The target is a DUF3791 domain-containing protein from Bacillota.

Target sequence: MGRKTAFLIYCMERYRYFKRLSGAETAKIFEKYDVYGYIMKYFESLHTMGDSCIVQDIDDYIRGMDGLGETVTD

Starting nanobody sequence: QVQLVESGGGLVQAGGSLRLSCAASGRDFWLLLAGWFRQAPGKEREFVAVVKWNSGSTDYAHSVKGRFTISRDNAKNTVYLQMNSLKPEDTAVYYCAVRVKRPGRRALQYWGQGTQVTVSS

Here is the predicted structure of the unmutated complex.
Amino acid sequence: MGRKTAFLIYCMERYRYFKRLSGAETAKIFEKYDVYGYIMKYFESLHTMGDSCIVQDIDDYIRGMDGLGETVTD
Amino acid sequence: QVQLVESGGGLVQAGGSLRLSCAASGRDFWLLLAGWFRQAPGKEREFVAVVKWNSGSTDYAHSVKGRFTISRDNAKNTVYLQMNSLKPEDTAVYYCAVRVKRPGRRALQYWGQGTQVTVSS
Repeated sequence: MGRKTAFLIYCMERYRYFKRLSGAETAKIFEKYDVYGYIMKYFESLHTMGDSCIVQDIDDYIRGMDGLGETVTD
Repeated sequence: QVQLVESGGGLVQAGGSLRLSCAASGRDFWLLLAGWFRQAPGKEREFVAVVKWNSGSTDYAHSVKGRFTISRDNAKNTVYLQMNSLKPEDTAVYYCAVRVKRPGRRALQYWGQGTQVTVSS
């Protein structure tokens, strides 16, 4: 198993754990938002971060794809 | 940082068409969403249309459904708004907005400078 694939699996499990989801629920979310693509592109940045930071970053990525009309400032 | 360049606004007769463009440029960002808002004099800025960058799925304000079409060109990091069957009520400054993500940083939303659209009767 390659380093990036192992890291993807790790991120999925840590996200599942912190968000209190099932494995199936987590897989659906990652597929829906292309979280795999995001993690692969930014592997070099993400893999050096701690668990909670990674989960927060993925969650922020996912939340950032919901609703442009939400209150946002620069 | 991300820079947005808007174009395509102007004066048009009712029933006419305009196409707005907004090109995003900058270093190392992941586009999440792109869209258009508008603000008429004396009114609050209102949502017009949005496209999800990865899937291409779209959503529209009720007042423009069937008349306006949002699209994007992934290769050019550009979002478009095709405005057909324009009405005087569509007169406003139109703003492009994009939401971007960078690892370890909060997703941020950037705004264009706005382009005037004026629809005469």

All structures and outcomes here are computed rather than measured, with each effect judged by comparing predicted interfaces.

## Variant 1

The binder receives Asn54→Ser in CDR2 and Lys101→Tyr in CDR3. Asn54 only grazes the target, while Lys101 lies against target Tyr38 and Tyr61 and forms salt bridges with Asp57 and Asp60. The variant is far inferior to the start by the score. No reliable pose emerges, possibly because tyrosine cannot pair with those acids as lysine does.

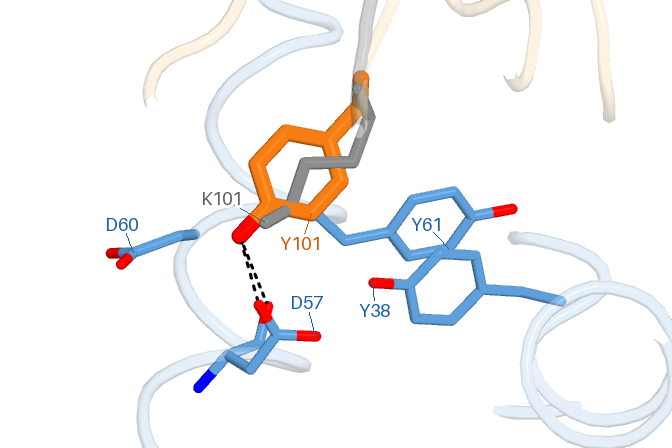
Lys101→Tyr, with the old side chain gray, the new one orange, and target Tyr38, Asp57, Asp60 and Tyr61 blue. Only one of the repeated predictions is pictured each time, with dashes for its possible hydrogen bonds; a bond that most other predictions lack is treated as absent in the text.

## Variant 2

Leu108→Glu changes a CDR3 residue with no lasting target contact. The modelled interaction gets stronger, making this the best design so far. Glu108 has no stable partner either, but binder Asp28 now meets target Tyr42, and binder Trp30 gains hydrogen bonds to target Tyr42 and Tyr61. The benefit is presumably indirect.

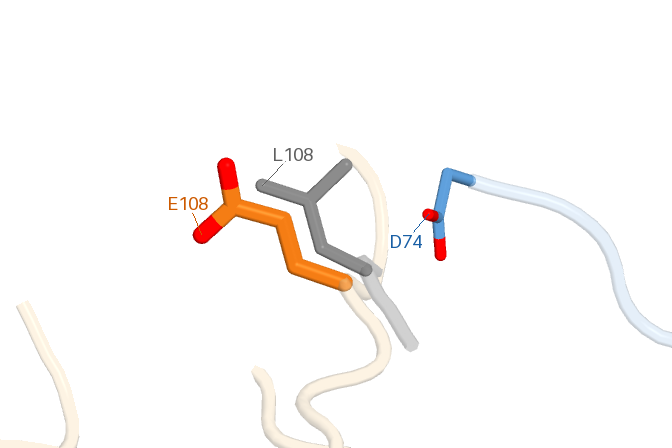
Leu108→Glu, shown with target Asp74.

## Variant 3

Leu31→Arg in CDR1 comes with Arg99→Lys in CDR3. Leu31 has no regular partner, while Arg99 hydrogen-bonds to the target backbone at Gly64 and Asp66. The pair is superior by the score, and both are carried forward.

Lys99 bonds to the backbone of target Gly64 and Gly67, and binder Leu33 and Phe37 gain contacts along the adjoining target loop. The shorter lysine may fit better there, though Arg31 could contribute despite making no consistent contact.

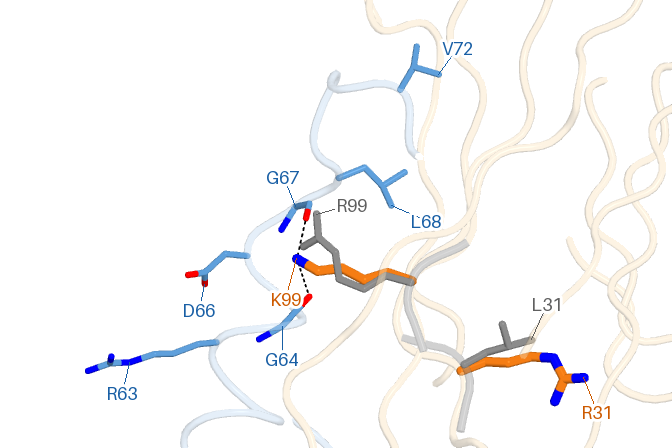
Arg99→Lys and Leu31→Arg, with target Gly64, Asp66, Gly67 and Leu68.

## Variant 4

Gln109→Asp alters a CDR3 residue that rests on target Leu68 and Gly69 and hydrogen-bonds to the Gly69 backbone. The modelled interaction is weaker than in the best design so far. Aspartate keeps the hydrogen bond but loses the packing, probably because it is shorter.

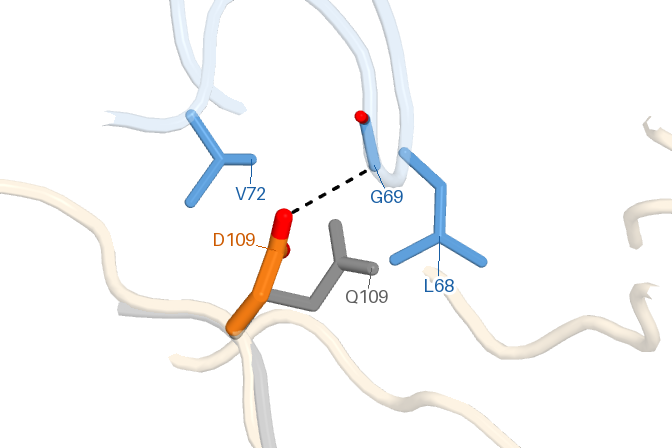
Gln109→Asp, with target Leu68, Gly69 and Val72.

## Variant 5

Next come Lys52→Ile in CDR2 and Pro103→Ile in CDR3. Lys52 brushes target Met65, and Pro103 sits against target Tyr42, Ser45 and Leu46. By the score, this variant is inferior. Both isoleucines keep those contacts, but binder Trp30 loses its hydrogen bond to target Tyr61. Removing proline's rigidity may alter how the binder sits.

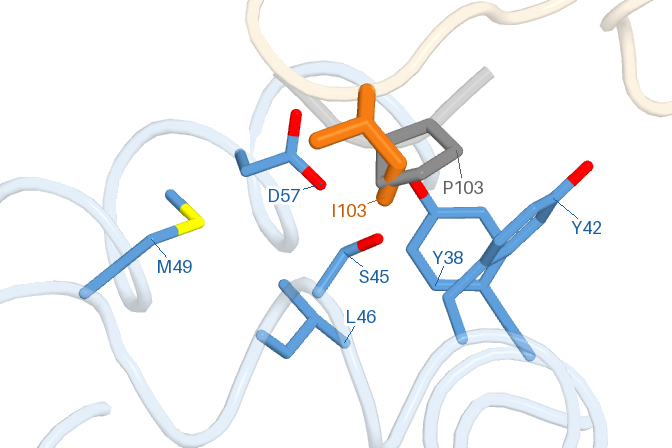
Pro103→Ile, with target Tyr42, Ser45 and Leu46.

## Variant 6

Asp28→Tyr changes a CDR1 residue that skims target Tyr42, and Gln109→Ile changes the partner of target Leu68 and Gly69. The modelled interaction gets much weaker. Tyr28 stays peripheral, while Ile109 hardly reaches Leu68 and loses the Gly69 hydrogen bond, which its side chain cannot make. Binder Lys99 also loses its bond to target Gly67, suggesting a looser hold on this loop.

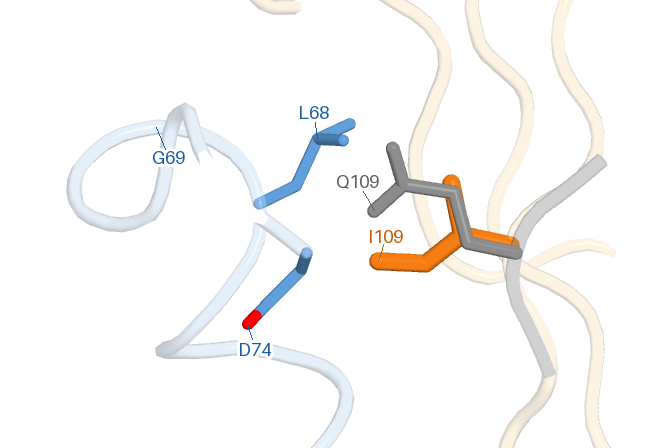
Gln109→Ile, with target Leu68, Gly69 and Asp74.

## Variant 7

Asn54→Phe is paired with Pro103→Tyr. Asn54 lies at the interface edge near target Asp34, while Pro103 contacts target Tyr42, Ser45 and Leu46. The result is inferior by the score. Phe54 settles against Asp34, Tyr103 loses Leu46, and binder Trp30 no longer packs against Tyr42. A nonpolar ring beside an acid, or extra bulk in CDR3, could be responsible.

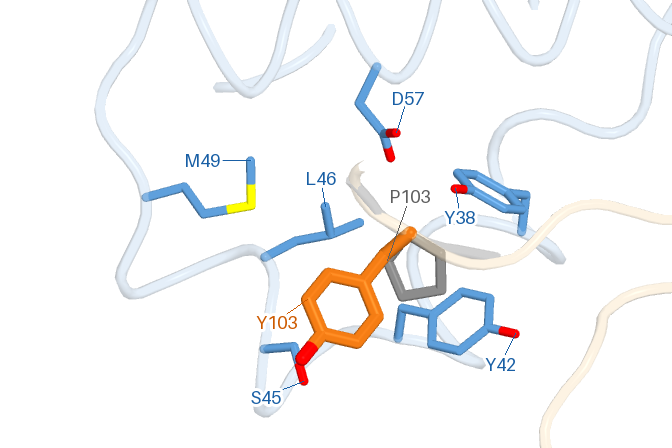
Pro103→Tyr, with target Tyr42, Ser45 and Leu46.

## Variant 8

Arg102→Pro replaces a CDR3 residue in only light contact with target Tyr38 and Asp57. The modelled interaction strengthens, and the replacement joins the best design so far. Pro102 itself touches little, but the neighbouring Lys101 gains a backbone hydrogen bond to target Tyr42, and binder Asp28 gains a salt bridge with target Lys41. Proline restricts backbone rotation and may hold CDR3 in a useful shape.

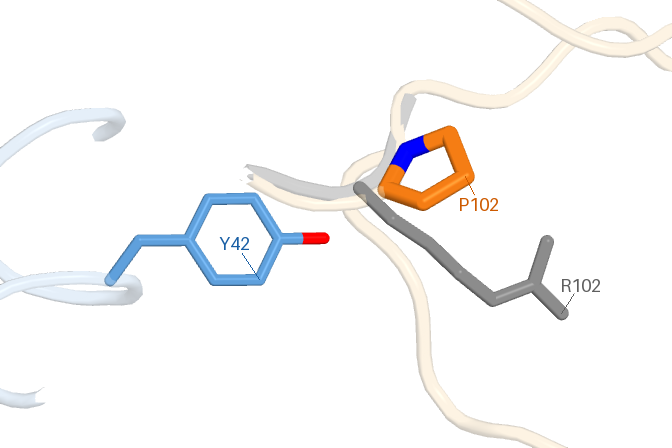
Arg102→Pro, shown with target Tyr42.

## Variant 9

Gly35→Asp adds a charged side chain where CDR1 just reaches target Leu68. This is far inferior by the score. The pose shifts, Asp35 finds no stable partner, and binder Leu33 and Phe37 lose contacts among target Met65, Gly67 and Leu68. There is probably little room for a carboxylate in this nonpolar patch.

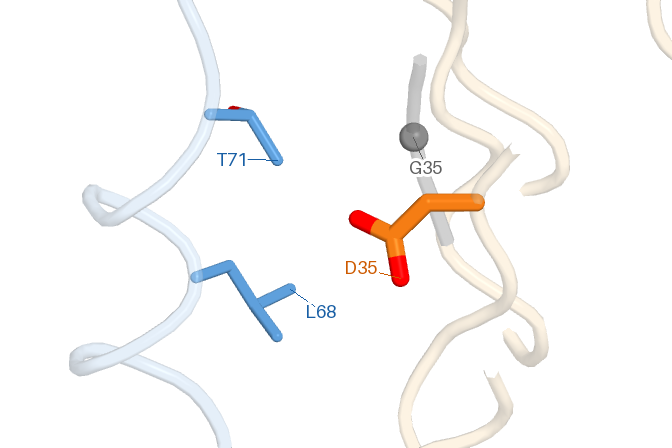
Gly35→Asp, with target Leu68 and Thr71.

## Variant 10

Leu32→Ser shrinks a CDR1 side chain that covers target Tyr61, Gly64 and Met65. The score is essentially unchanged, and leucine stays. Serine gives up most of that packing, while binder Asn54 gains a hydrogen bond to target Asp34 that may compensate.

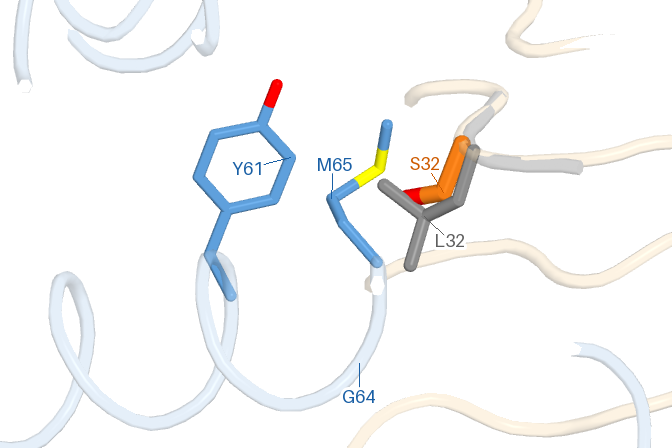
Leu32→Ser, with target Tyr61, Gly64 and Met65.

## Variant 11

Lys101→Ser and Gln109→His both alter CDR3. Lys101 hydrogen-bonds to target Tyr38 and Tyr42 and pairs with Asp57, while Gln109 engages target Leu68 and Gly69. The variant proves far inferior by the score and cannot be placed reliably on the target. Losing lysine's reach and charge is a plausible cause, though histidine may add to it.

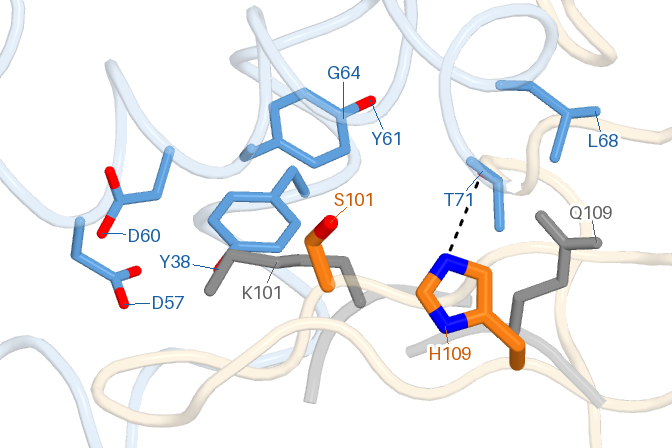
Lys101→Ser and Gln109→His, with target Tyr38, Asp57, Asp60, Tyr61 and Leu68.

## Variant 12

Val50→Tyr enlarges a CDR2 contact with target Leu68, and Pro103→Val changes the residue against target Tyr42 and Ser45. The modelled interaction weakens. Both positions keep their partners and Val103 adds target Leu46, but binder Lys101 loses its backbone bond to Tyr42. Loop shape may matter more than the added contact.

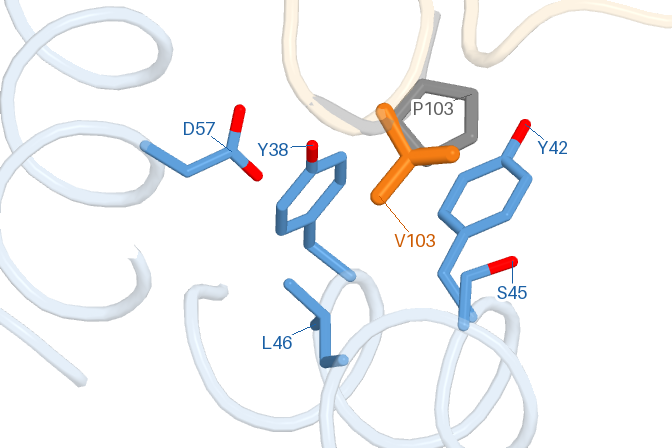
Pro103→Val, with target Tyr42, Ser45 and Leu46.

## Variant 13

Pro102→Ile replaces the proline that lightly touches target Tyr38, Tyr42 and Asp57. It comes out inferior by the score. Ile102 remains marginal, and the backbone bond from binder Lys101 to target Tyr42 disappears. That bond arrived with Pro102, which supports a role for this proline in shaping the loop.

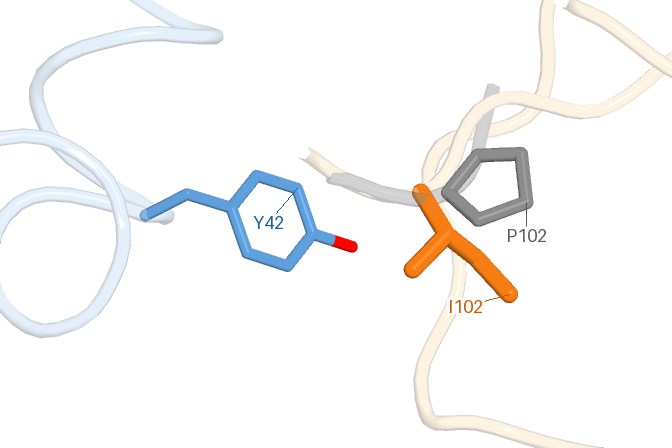
Pro102→Ile, shown with target Tyr42.

## Variant 14

Lys101→Trp is tried alone, at the position that lies along target Tyr38, Asp60 and Tyr61 and pairs with Asp57. By the score it is far inferior, and no dependable pose is found. The site seems to need lysine's slender chain and terminal positive charge, neither of which tryptophan offers.

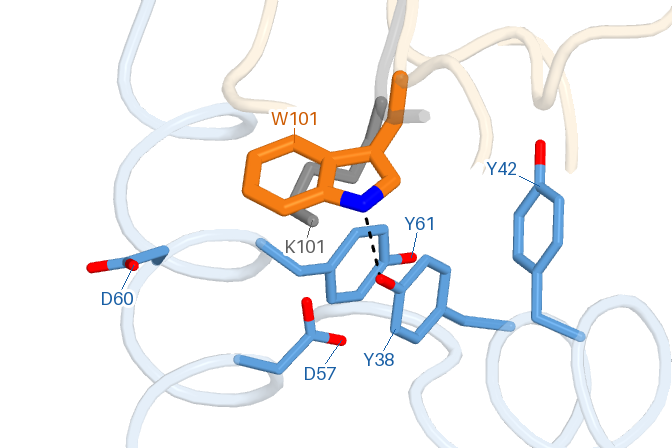
Lys101→Trp, with target Tyr38, Tyr42, Asp57, Asp60 and Tyr61.

## Variant 15

Leu33→Ile in CDR1 accompanies Pro103→Ile. Leu33 rests on target Met65, Gly67 and Leu68, and Pro103 on target Tyr42 and Ser45. The modelled interaction becomes much weaker. Both isoleucines retain those partners, but binder Phe37 loses target Glu70 and binder Lys99 loses target Leu68. Branching near the backbone may disturb the fit, though the contacts hardly explain so large a drop.

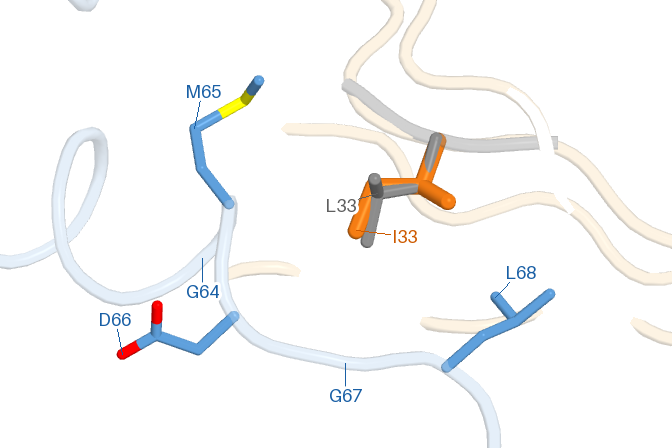
Leu33→Ile, with target Met65, Gly67 and Leu68.

## Variant 16

Arg31→Ile changes a CDR1 residue with no persistent target contact. The variant is far inferior by the score. Ile31 has none either, yet the salt bridge from binder Asp28 to target Lys41 goes, as does some packing against target Met65 and Leu68. An indirect effect on CDR1 shape is possible.

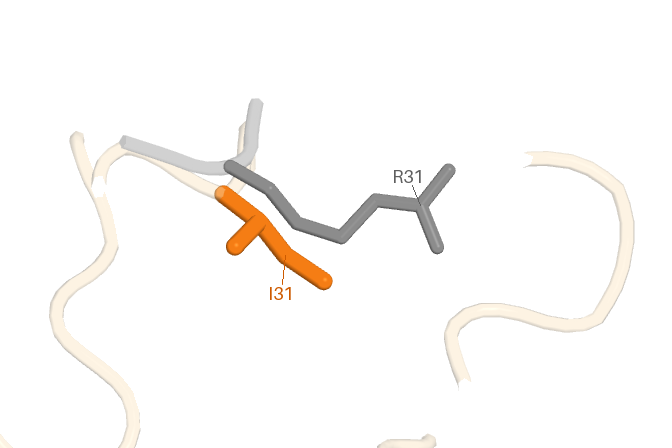
Arg31→Ile, with no target residue near enough to be drawn.

## Variant 17

Lys101→Tyr and Pro103→Leu replace the salt-bridge partner of target Asp57 and the proline against target Tyr42 and Ser45. The score marks the pair as far inferior, and the pose is uncertain. As with the other Lys101 replacements, the missing charge is a likely reason.

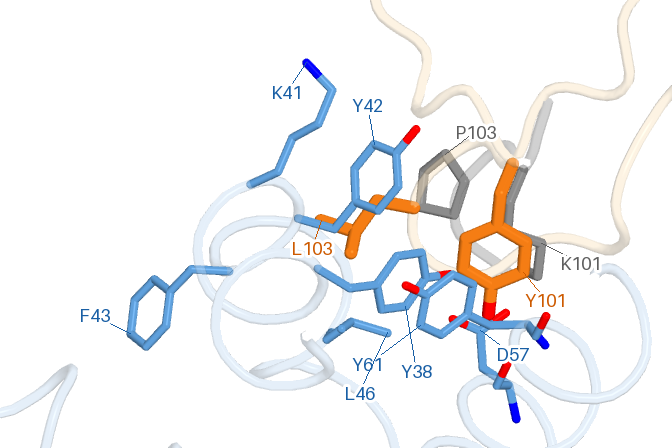
Lys101→Tyr and Pro103→Leu laid onto the earlier design's pose, with target Tyr38, Tyr42, Asp57 and Tyr61.

## Variant 18

Leu32→Thr comes with Ala97→Asp at the base of CDR3. Leu32 covers target Tyr61, Gly64 and Met65, and Ala97 meets target Leu68. The modelled interaction is much weaker. Thr32 loses Gly64, Asp97 has no stable contact, and binder Phe37 comes away from Leu68. Since serine is tolerated at binder position 32, the new charge is the likelier cause.

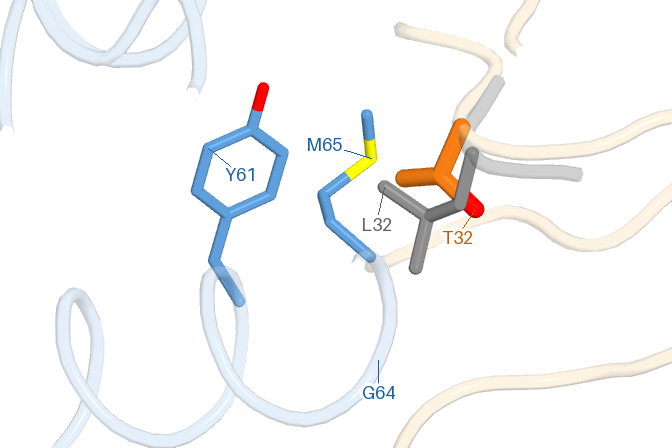
Leu32→Thr, with target Tyr61, Gly64 and Met65.

## The final design and what the target wants

The best design overall is variant 8, which carries Leu31→Arg, Arg99→Lys, Arg102→Pro and Leu108→Glu. It is far superior to the start by the score, and its interface is confidently predicted.

Final sequence: QVQLVESGGGLVQAGGSLRLSCAASGRDFWRLLAGWFRQAPGKEREFVAVVKWNSGSTDYAHSVKGRFTISRDNAKNTVYLQMNSLKPEDTAVYYCAVKVKPPGRRAEQYWGQGTQVTVSS

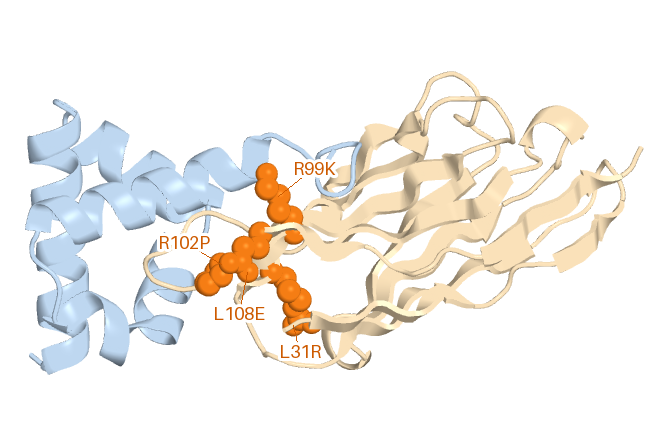
The whole final complex, with the target pale blue, the binder pale orange and side chains that differ from the start as orange spheres.

Against the target's helices, the predictions favor lysine at binder position 101, running between tyrosines to an aspartate. Every variant lacking it loses a reliable pose. Binder Trp30 supplies a broad aromatic contact nearby, though it is never varied. Proline is favored at binder position 102 and probably at 103, which is only ever replaced alongside another residue.

Along the target's Gly64 to Gly69 stretch, the predictions favor binder side chains that can hydrogen-bond to the backbone while also packing, as Lys99 and Gln109 do. Target Leu68 appears best served by the nonpolar surround of binder Leu33, Phe37, Val50 and Ala97, with Gly35 leaving room. Binder position 32 is more forgiving, while Arg31 and Glu108 are preferred to the hydrophobic residues directly compared with them, despite making no lasting contact.

The predictions argue against putting acidic side chains beside target Leu68, shortening binder Gln109 or making it nonpolar, and trading Lys101 or the CDR3 prolines for hydrophobic bulk.